Side-chain swaps in a minibinder against a phage connector protein

The target was the phage gp6-like head-tail connector protein.

Target sequence: MKASELKAADLAGYLRIEPDDLDKTETVMLEAFLNAARNYAQNYTGQTIERLDPHEDVAIAVLCLAGDLYTNRDMYTQLKGTGNSVQNQTVRSILNMYCVNFVPGESELLGEEEG

Starting binder: SESERQIRKLRRKFEPVLRMARARAAEAAANAEGDEEEAEHAIYSENMVKDLERNMRKATEKLAELLAEDQ

Backbone model:
């Protein structure tokens, strides 16, 4: 299971949405949330999604994040913003394992490399 | 029109997600005062908002295309 290859049907299965209940509007929306989740993973780790594809746990993190976006399950922690839900902590724990070390273009995200 | 009705339906699904993402970004920005780790989290949270807004626009355009072809 590769993060770059996840489809609306995969996310629908994760969300327990019947495949026959996926209309064009739902399919487009699920794909948009998968794209947002993949972009988040790329920005968080500093790696392209293709570089993350060997790691099945990254695909799970993308599904979890997209699922949270879709169901508003993250409402439960939305005012915390710092990842107080178990799923948010799981996503971050997974993505932290694949963060690239310092990259010149990414050093601004760290903002403290003056030493 | 039916196309506009379906696009509004799509946007209504996105609105709670955007509201949640914006609230998380605002909380992260508030927590970023004097904390370098929270400042990085604020950047990621802001990027999530921008990505969701971009994906909503792209999804709206794609849905309009699909509905036009289905007629």
């Amino acid at each position: 299971m590769k993060a770059s290859e996840l489809k609306a049907a995969d996310l629908a299965g994760y969300l327990r949405i019947e495949p026959d209940d996926l209309d064009k509007t739902e399919t487009v929306m699920l794909e948009a949330f998968l794209n947002a989740a993949r972009n988040y993973a790329q920005n968080y780790t500093g790696q392209t999604i293709e570089r993350l594809d060997p790691h099945e746990d990254v695909a799970i993190a993308v599904l979890c994040l997209a699922g949270d976006l879709y169901t508003n399950r993250d409402m439960y922690t939305q005012l915390k913003g710092t990842g107080n839900s178990v799923q948010n902590q799981t996503v971050r724990s997974i993505l932290n394992m694949y963060c690239v070390n310092f990259v010149p273009g990414e050093s601004e995200l760290l903002g403290e490399e003056e030493g | 029109s039916e196309s506009e009705r379906q696009i509004r339906k799509l946007r209504r699904k996105f609105e709670p997600v955007l509201r949640m993402a914006r609230a998380r970004a605002a909380e992260a920005a508030a927590n970023a005062e004097g904390d370098e780790e929270e400042a990085e989290h604020a950047i990621y949270s802001e990027n999530m908002v921008k990505d969701l807004e971009r994906n909503m626009r792209k999804a709206t355009e794609k849905l309009a295309e699909l509905l036009a072809e289905d007629q």

All structures and binding effects described here, however plausible, were computed rather than measured.

1. Edited by R24Y+L66N, the binder was predicted to bind far less strongly than the starting design, the first baseline. Binder R24, on helix 1, had formed a salt bridge with target D74, while L66, on helix 2, had grazed target K24 and V28. The mutant could not be placed reliably on the target, and neither swap could be blamed alone.

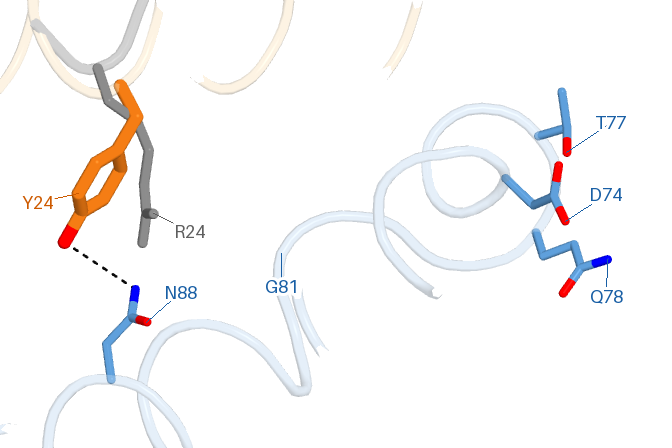
R24Y near target D74, T77 and Q78, with the old side chain gray, the new one orange and target residues blue. Dashes in these pictures mark polar contacts in a single prediction; the discussion ignores those that don't recur across predictions.

2. Mutant L63A behaved in the predictions as a compromised binder. The helix 2 leucine had rested against target K24 and T25, whereas alanine only brushed target V28. A methyl group was probably too short to cover this patch, and a new backbone hydrogen bond from binder V17 to target N72 did not compensate.

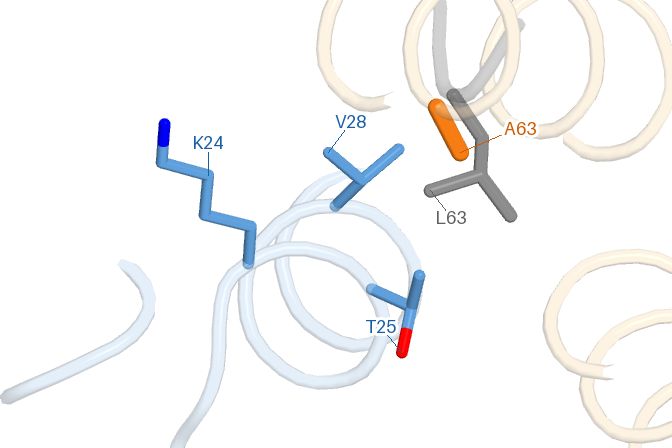
L63A beside target K24, T25 and V28.

3. The computed outcome of F14L+N55S was essentially no change in binding. On helix 1, leucine kept phenylalanine's contact with target F33 and traded target A32 for M29. On helix 2, serine lost asparagine's contact with target N35 but hydrogen-bonded to the backbone of target A36. These exchanges may have balanced out, and the baseline stayed.

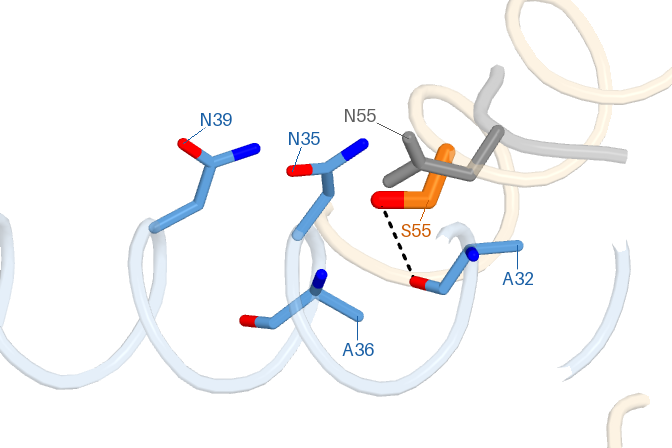
N55S with target A32, N35, A36 and N39.

4. Bottom line on L10I+A59T: poorer predicted binding. Isoleucine on helix 1 met target T25 and M29 as leucine had, and threonine on helix 2 pressed on target V28 and A32, which alanine had scarcely reached. Binder L52 and L63 lost their respective contacts with target F33 and K24, suggesting that one or both beta-branched side chains disturbed the fit.

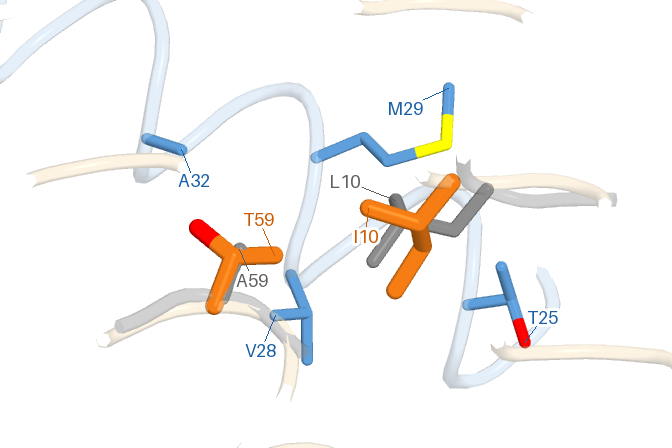
L10I+A59T with target T25, V28, M29 and A32.

5. D70L in the binder: predicted to be far poorer than the baseline. The aspartate, near the end of helix 2, had formed a salt bridge with target K24, and with leucine no dependable binding arrangement emerged. Leucine cannot pair with a lysine's charge, so the swap plausibly removed an anchor for this end of the helix.

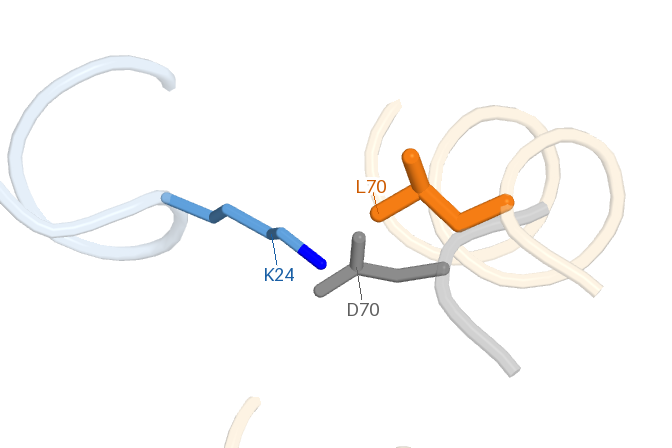
D70L next to target K24.

6. The takeaway for V17T+L63F was that modelled binding held steady. Threonine on helix 1 kept valine's contacts with target F33 and L69 and hydrogen-bonded to the latter's backbone. Binder F63 covered target K24 and T25, as leucine had, plus V28. Elsewhere, binder R24 gained a salt bridge to target D68, but binder Q6 lost its hydrogen bond to target T25. Neither swap was kept.

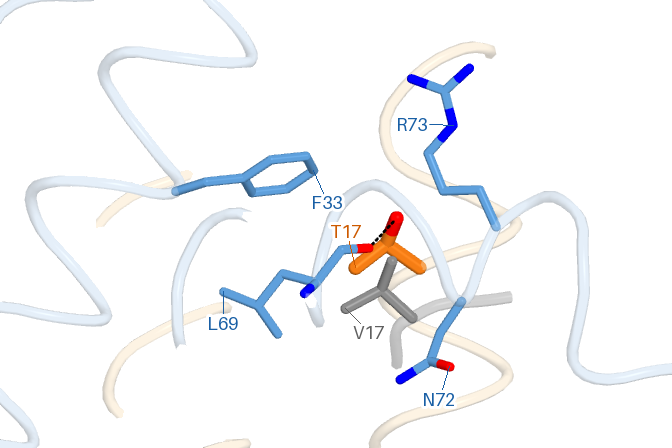
V17T among target F33, L69, N72 and R73.

7. Edited by K9R+E40R, the binder was expected to bind more strongly. Lysine on helix 1 had only skimmed target D23, but arginine formed salt bridges with target D23 and E26 and lay against T25. Its broad guanidinium group seemed well suited to this acidic pair. Binder position 40, on helix 2, made no lasting contact either way, though its charge reversal may have contributed. Both swaps entered the baseline.

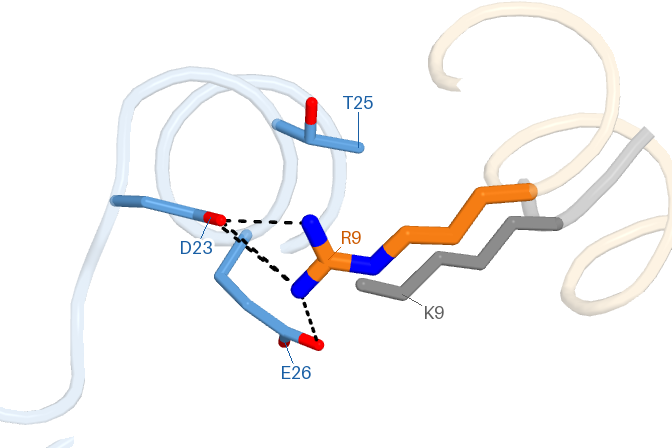
K9R with target D23, T25 and E26.

8. Mutant V49L+L63M was modelled as a severely compromised binder. Binder position 49, on helix 2, stayed off the target, and methionine touched target T25 and V28 just as the baseline's leucine had. Yet the binder shifted, and its R9 lost the salt bridge to target D23. Contacts at the swapped positions did not explain the movement.

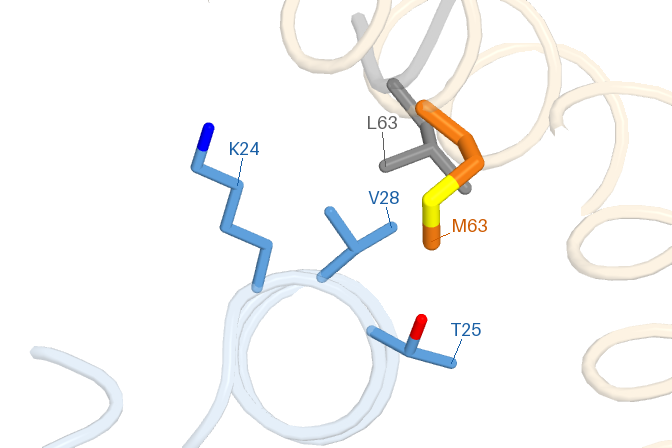
L63M beside target K24, T25 and V28.

9. The predicted outcome of N55Q for engagement of the target was an improvement. Asparagine had leaned on target A32 and N35, whereas glutamine hydrogen-bonded to target N35 and packed against A36. The extra methylene probably brought the amide within bonding reach. Nearby, binder D51 gained a hydrogen bond to target N39. This swap joined the baseline.

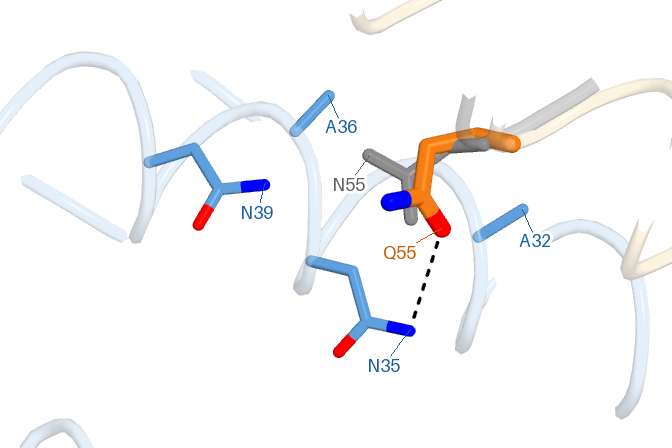
N55Q with target A32, N35, A36 and N39.

10. Bottom line on A21I+S45T: computed binding was essentially unaffected. Binder position 21, on helix 1, made no persistent contact before or after, and position 45, on helix 2, went from none to brushing target Y76. Both side chains apparently added too little contact to matter, and neither was retained.

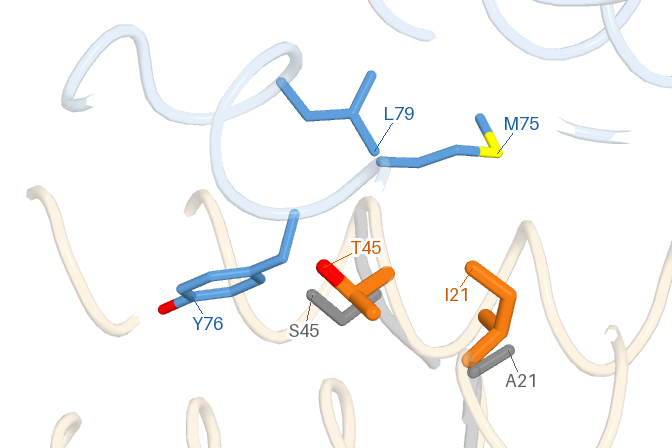
A21I+S45T near target M75, Y76 and L79.

11. E36R in the binder: predicted to be on par with the baseline. The helix 2 glutamate had no stable partner on the target, and arginine merely grazed target P104 and G105. Charge seemed unimportant at this fringe position, and the baseline stood.

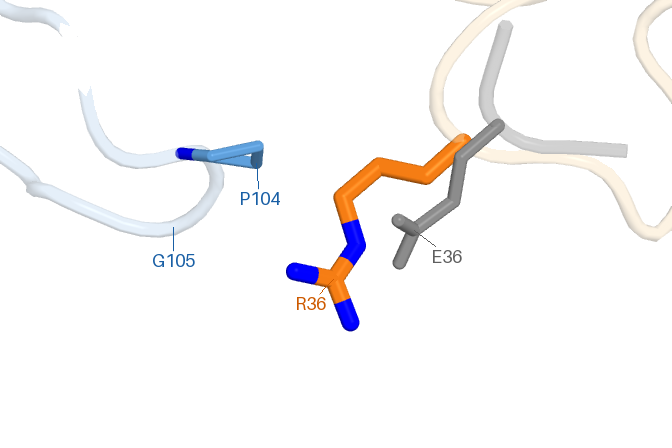
E36R near target P104 and G105.

12. The takeaway for D51K was that predicted binding deteriorated sharply. The helix 2 aspartate had packed against and hydrogen-bonded to target N39, while lysine hardly touched target N39 and Q42. The binder moved, breaking the links from its Q6 and R9 to target T25 and D23, respectively. This site probably suited a short hydrogen-bond acceptor better than a long, positive donor.

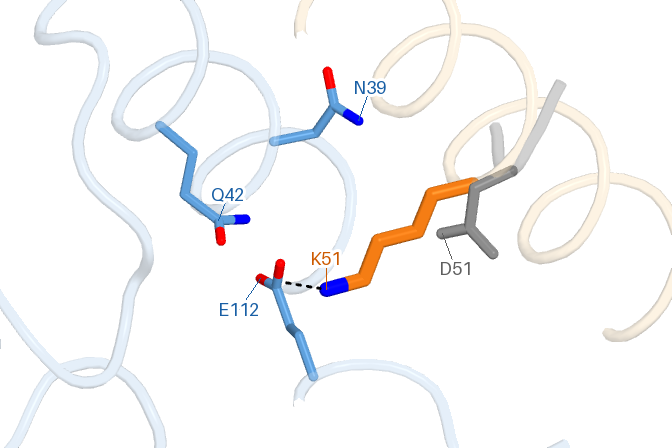
D51K with target N39, Q42 and E112, the old binder laid onto the new pose.

13. Edited by F14H+A59N, the binder was computed to bind much less strongly. Binder F14 had sat against target A32 and F33, with A59 lightly touching target V28 and A32. The mutant gave no trustworthy complex. Both swaps brought polar groups to a nonpolar patch, a plausible cost that could not be divided between them.

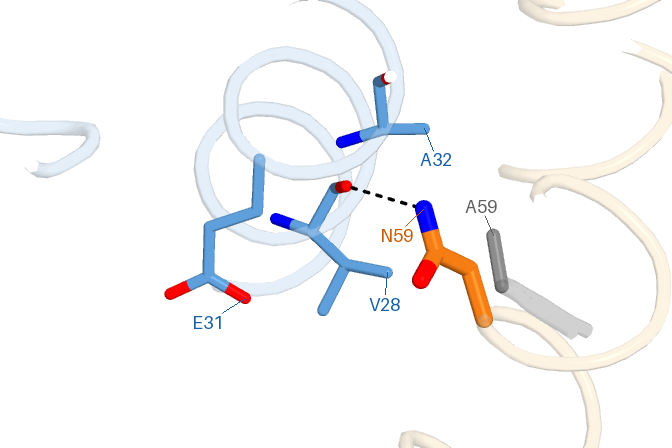
A59N near target V28, E31 and A32.

14. Mutant F14W+A59Y behaved as a weaker binder in the predictions. Tryptophan kept phenylalanine's contacts and added target M29. Tyrosine spread well beyond alanine's reach, across target V28, E31, A32 and N35, hydrogen-bonding to the last. Binder K13, however, lost its packing against target Y70. More contact did not help, perhaps because the larger rings crowded the interface.

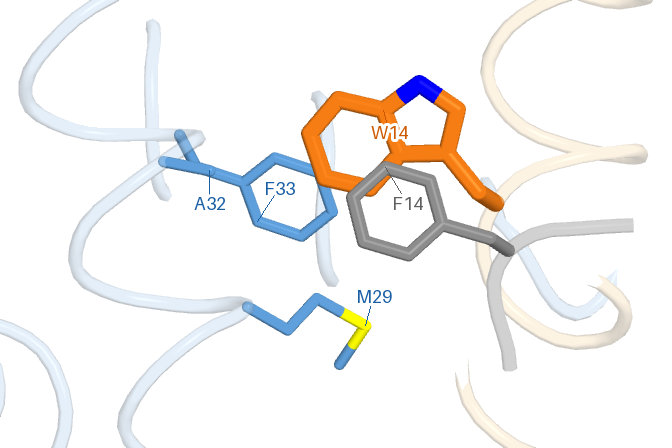
F14W with target M29, A32 and F33.

15. The modelled outcome of K13R+R24E, both on helix 1, was no appreciable change. Arginine retained lysine's contacts with target M29 and Y70, gave up target F33 and formed a salt bridge with target E26. Binder R24 lay against target Y76 in this baseline, without a salt bridge, and glutamate did likewise, which may explain why reversing the charge was tolerated. The pair was not adopted.

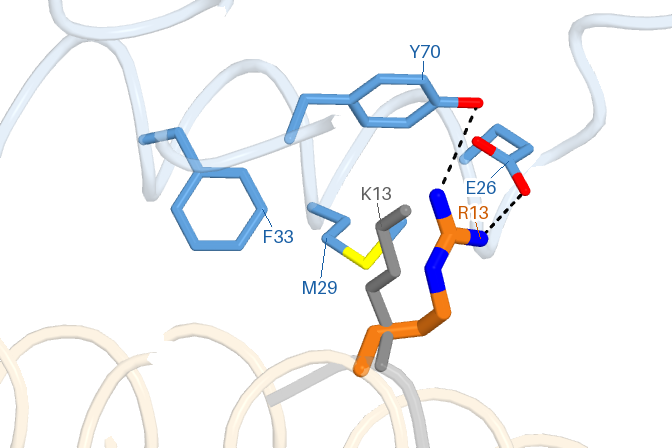
K13R among target E26, M29, F33 and Y70.

16. Bottom line on R24L+K62S: predicted binding stayed about level. Binder position 24 moved from target Y76 to K80, and serine on helix 2 lost lysine's contact with target V28. The binder settled differently, pairing its E37 with target R92 and resting its H41 on target Y44, which possibly offset that loss. The baseline was unchanged.

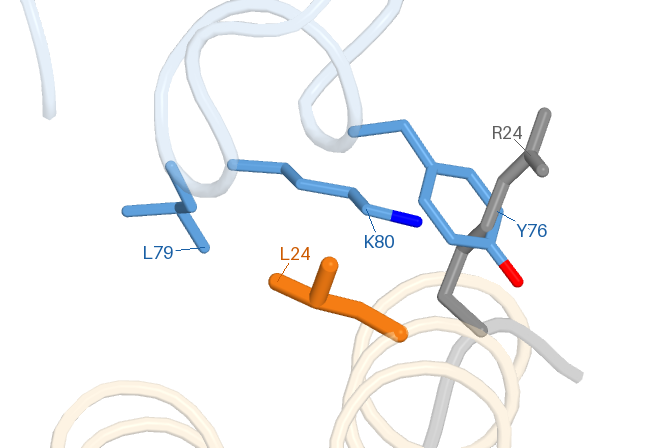
R24L near target Y76, L79 and K80.

17. F14I+L52F in the binder: expected to be much poorer than the baseline. Isoleucine held on to target F33 but lost A32. On helix 2, phenylalanine kept leucine's contacts with target F33 and L69 and added A36. Moving the aromatic ring between helices may have spoiled the fit around target F33, though the contacts hardly explained so large a drop.

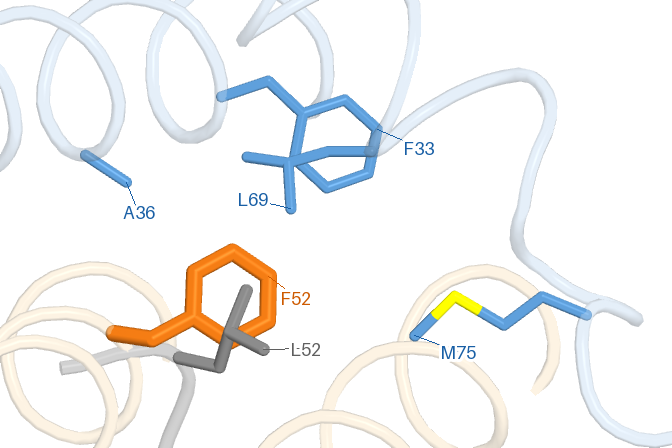
L52F with target F33, A36, L69 and M75.

18. The takeaway for L10H+Y44W was that computed binding fell steeply. Histidine touched target T25 as well as leucine's partner, target M29. On helix 2, tryptophan met target Y44 as the binder's tyrosine had. Binder Q6 lost its hydrogen bond to target T25, and binder R9 its salt bridge to target E26. Histidine may have unsettled these neighbours, but tryptophan's share was unknown.

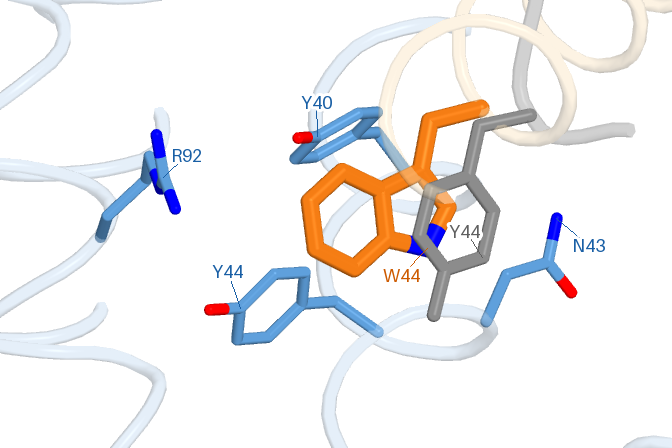
Binder Y44W beside target Y40, N43, Y44 and R92.

19. Edited by V17A+A21V, the binder was predicted to bind more strongly. Alanine preserved valine's contacts with target F33 and L69, while binder position 21, a turn along helix 1, now just reached target L69. Binder P16 gained contact with target N72, binder M20 with target L69, and binder E38 formed a salt bridge with target R92. Redistributing bulk may have seated the helices better. Both swaps were kept.

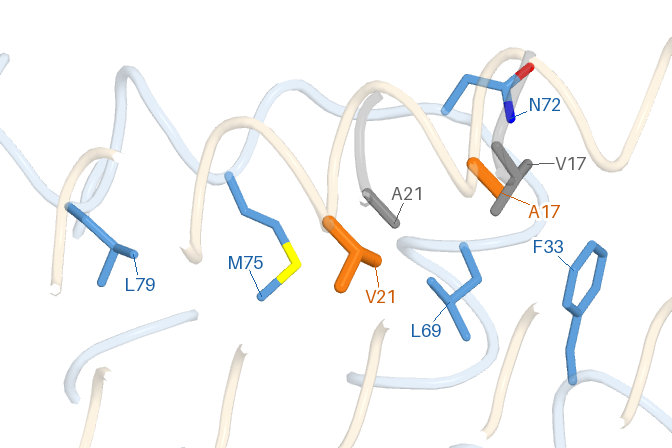
V17A+A21V with target F33, L69, N72, M75 and L79.

The best design carried K9R+V17A+A21V+E40R+N55Q and was predicted to bind far better than the start, with a confidently modelled interface.

Final binder: SESERQIRRLRRKFEPALRMVRARAAEAAANAEGDEEEARHAIYSENMVKDLERQMRKATEKLAELLAEDQ

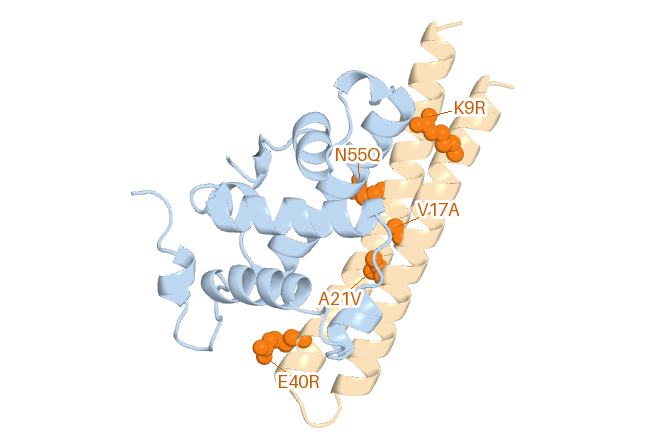
The whole final complex, with the target pale blue, the binder pale orange and side chains that differ from the start as orange spheres.

The predictions favored a nonpolar core of moderate bulk, with binder L10, F14, A17, M20, M48 and L52 covering target M29, A32, F33, Y40 and L69. Binder K13 lay against target Y70, binder L63 against target T25, and binder H41 and Y44 against target Y44. Alanine at binder position 17 was favored together with valine at 21.

Around that core, they favored polar side chains matched in charge and reach: binder R9 for target D23 and E26 (tested only alongside E40R), binder D70 for target K24, binder Q55 for target N35, and binder D51 for target N39. Binder positions 24 and 36 tolerated charge reversal.

The clearest swaps to avoid were D70L, D51K and, less severely, L63A, each tested alone. Every mutant that replaced binder L10 or enlarged A59 also lost predicted binding, as did most that replaced F14, although a second swap always accompanied those changes.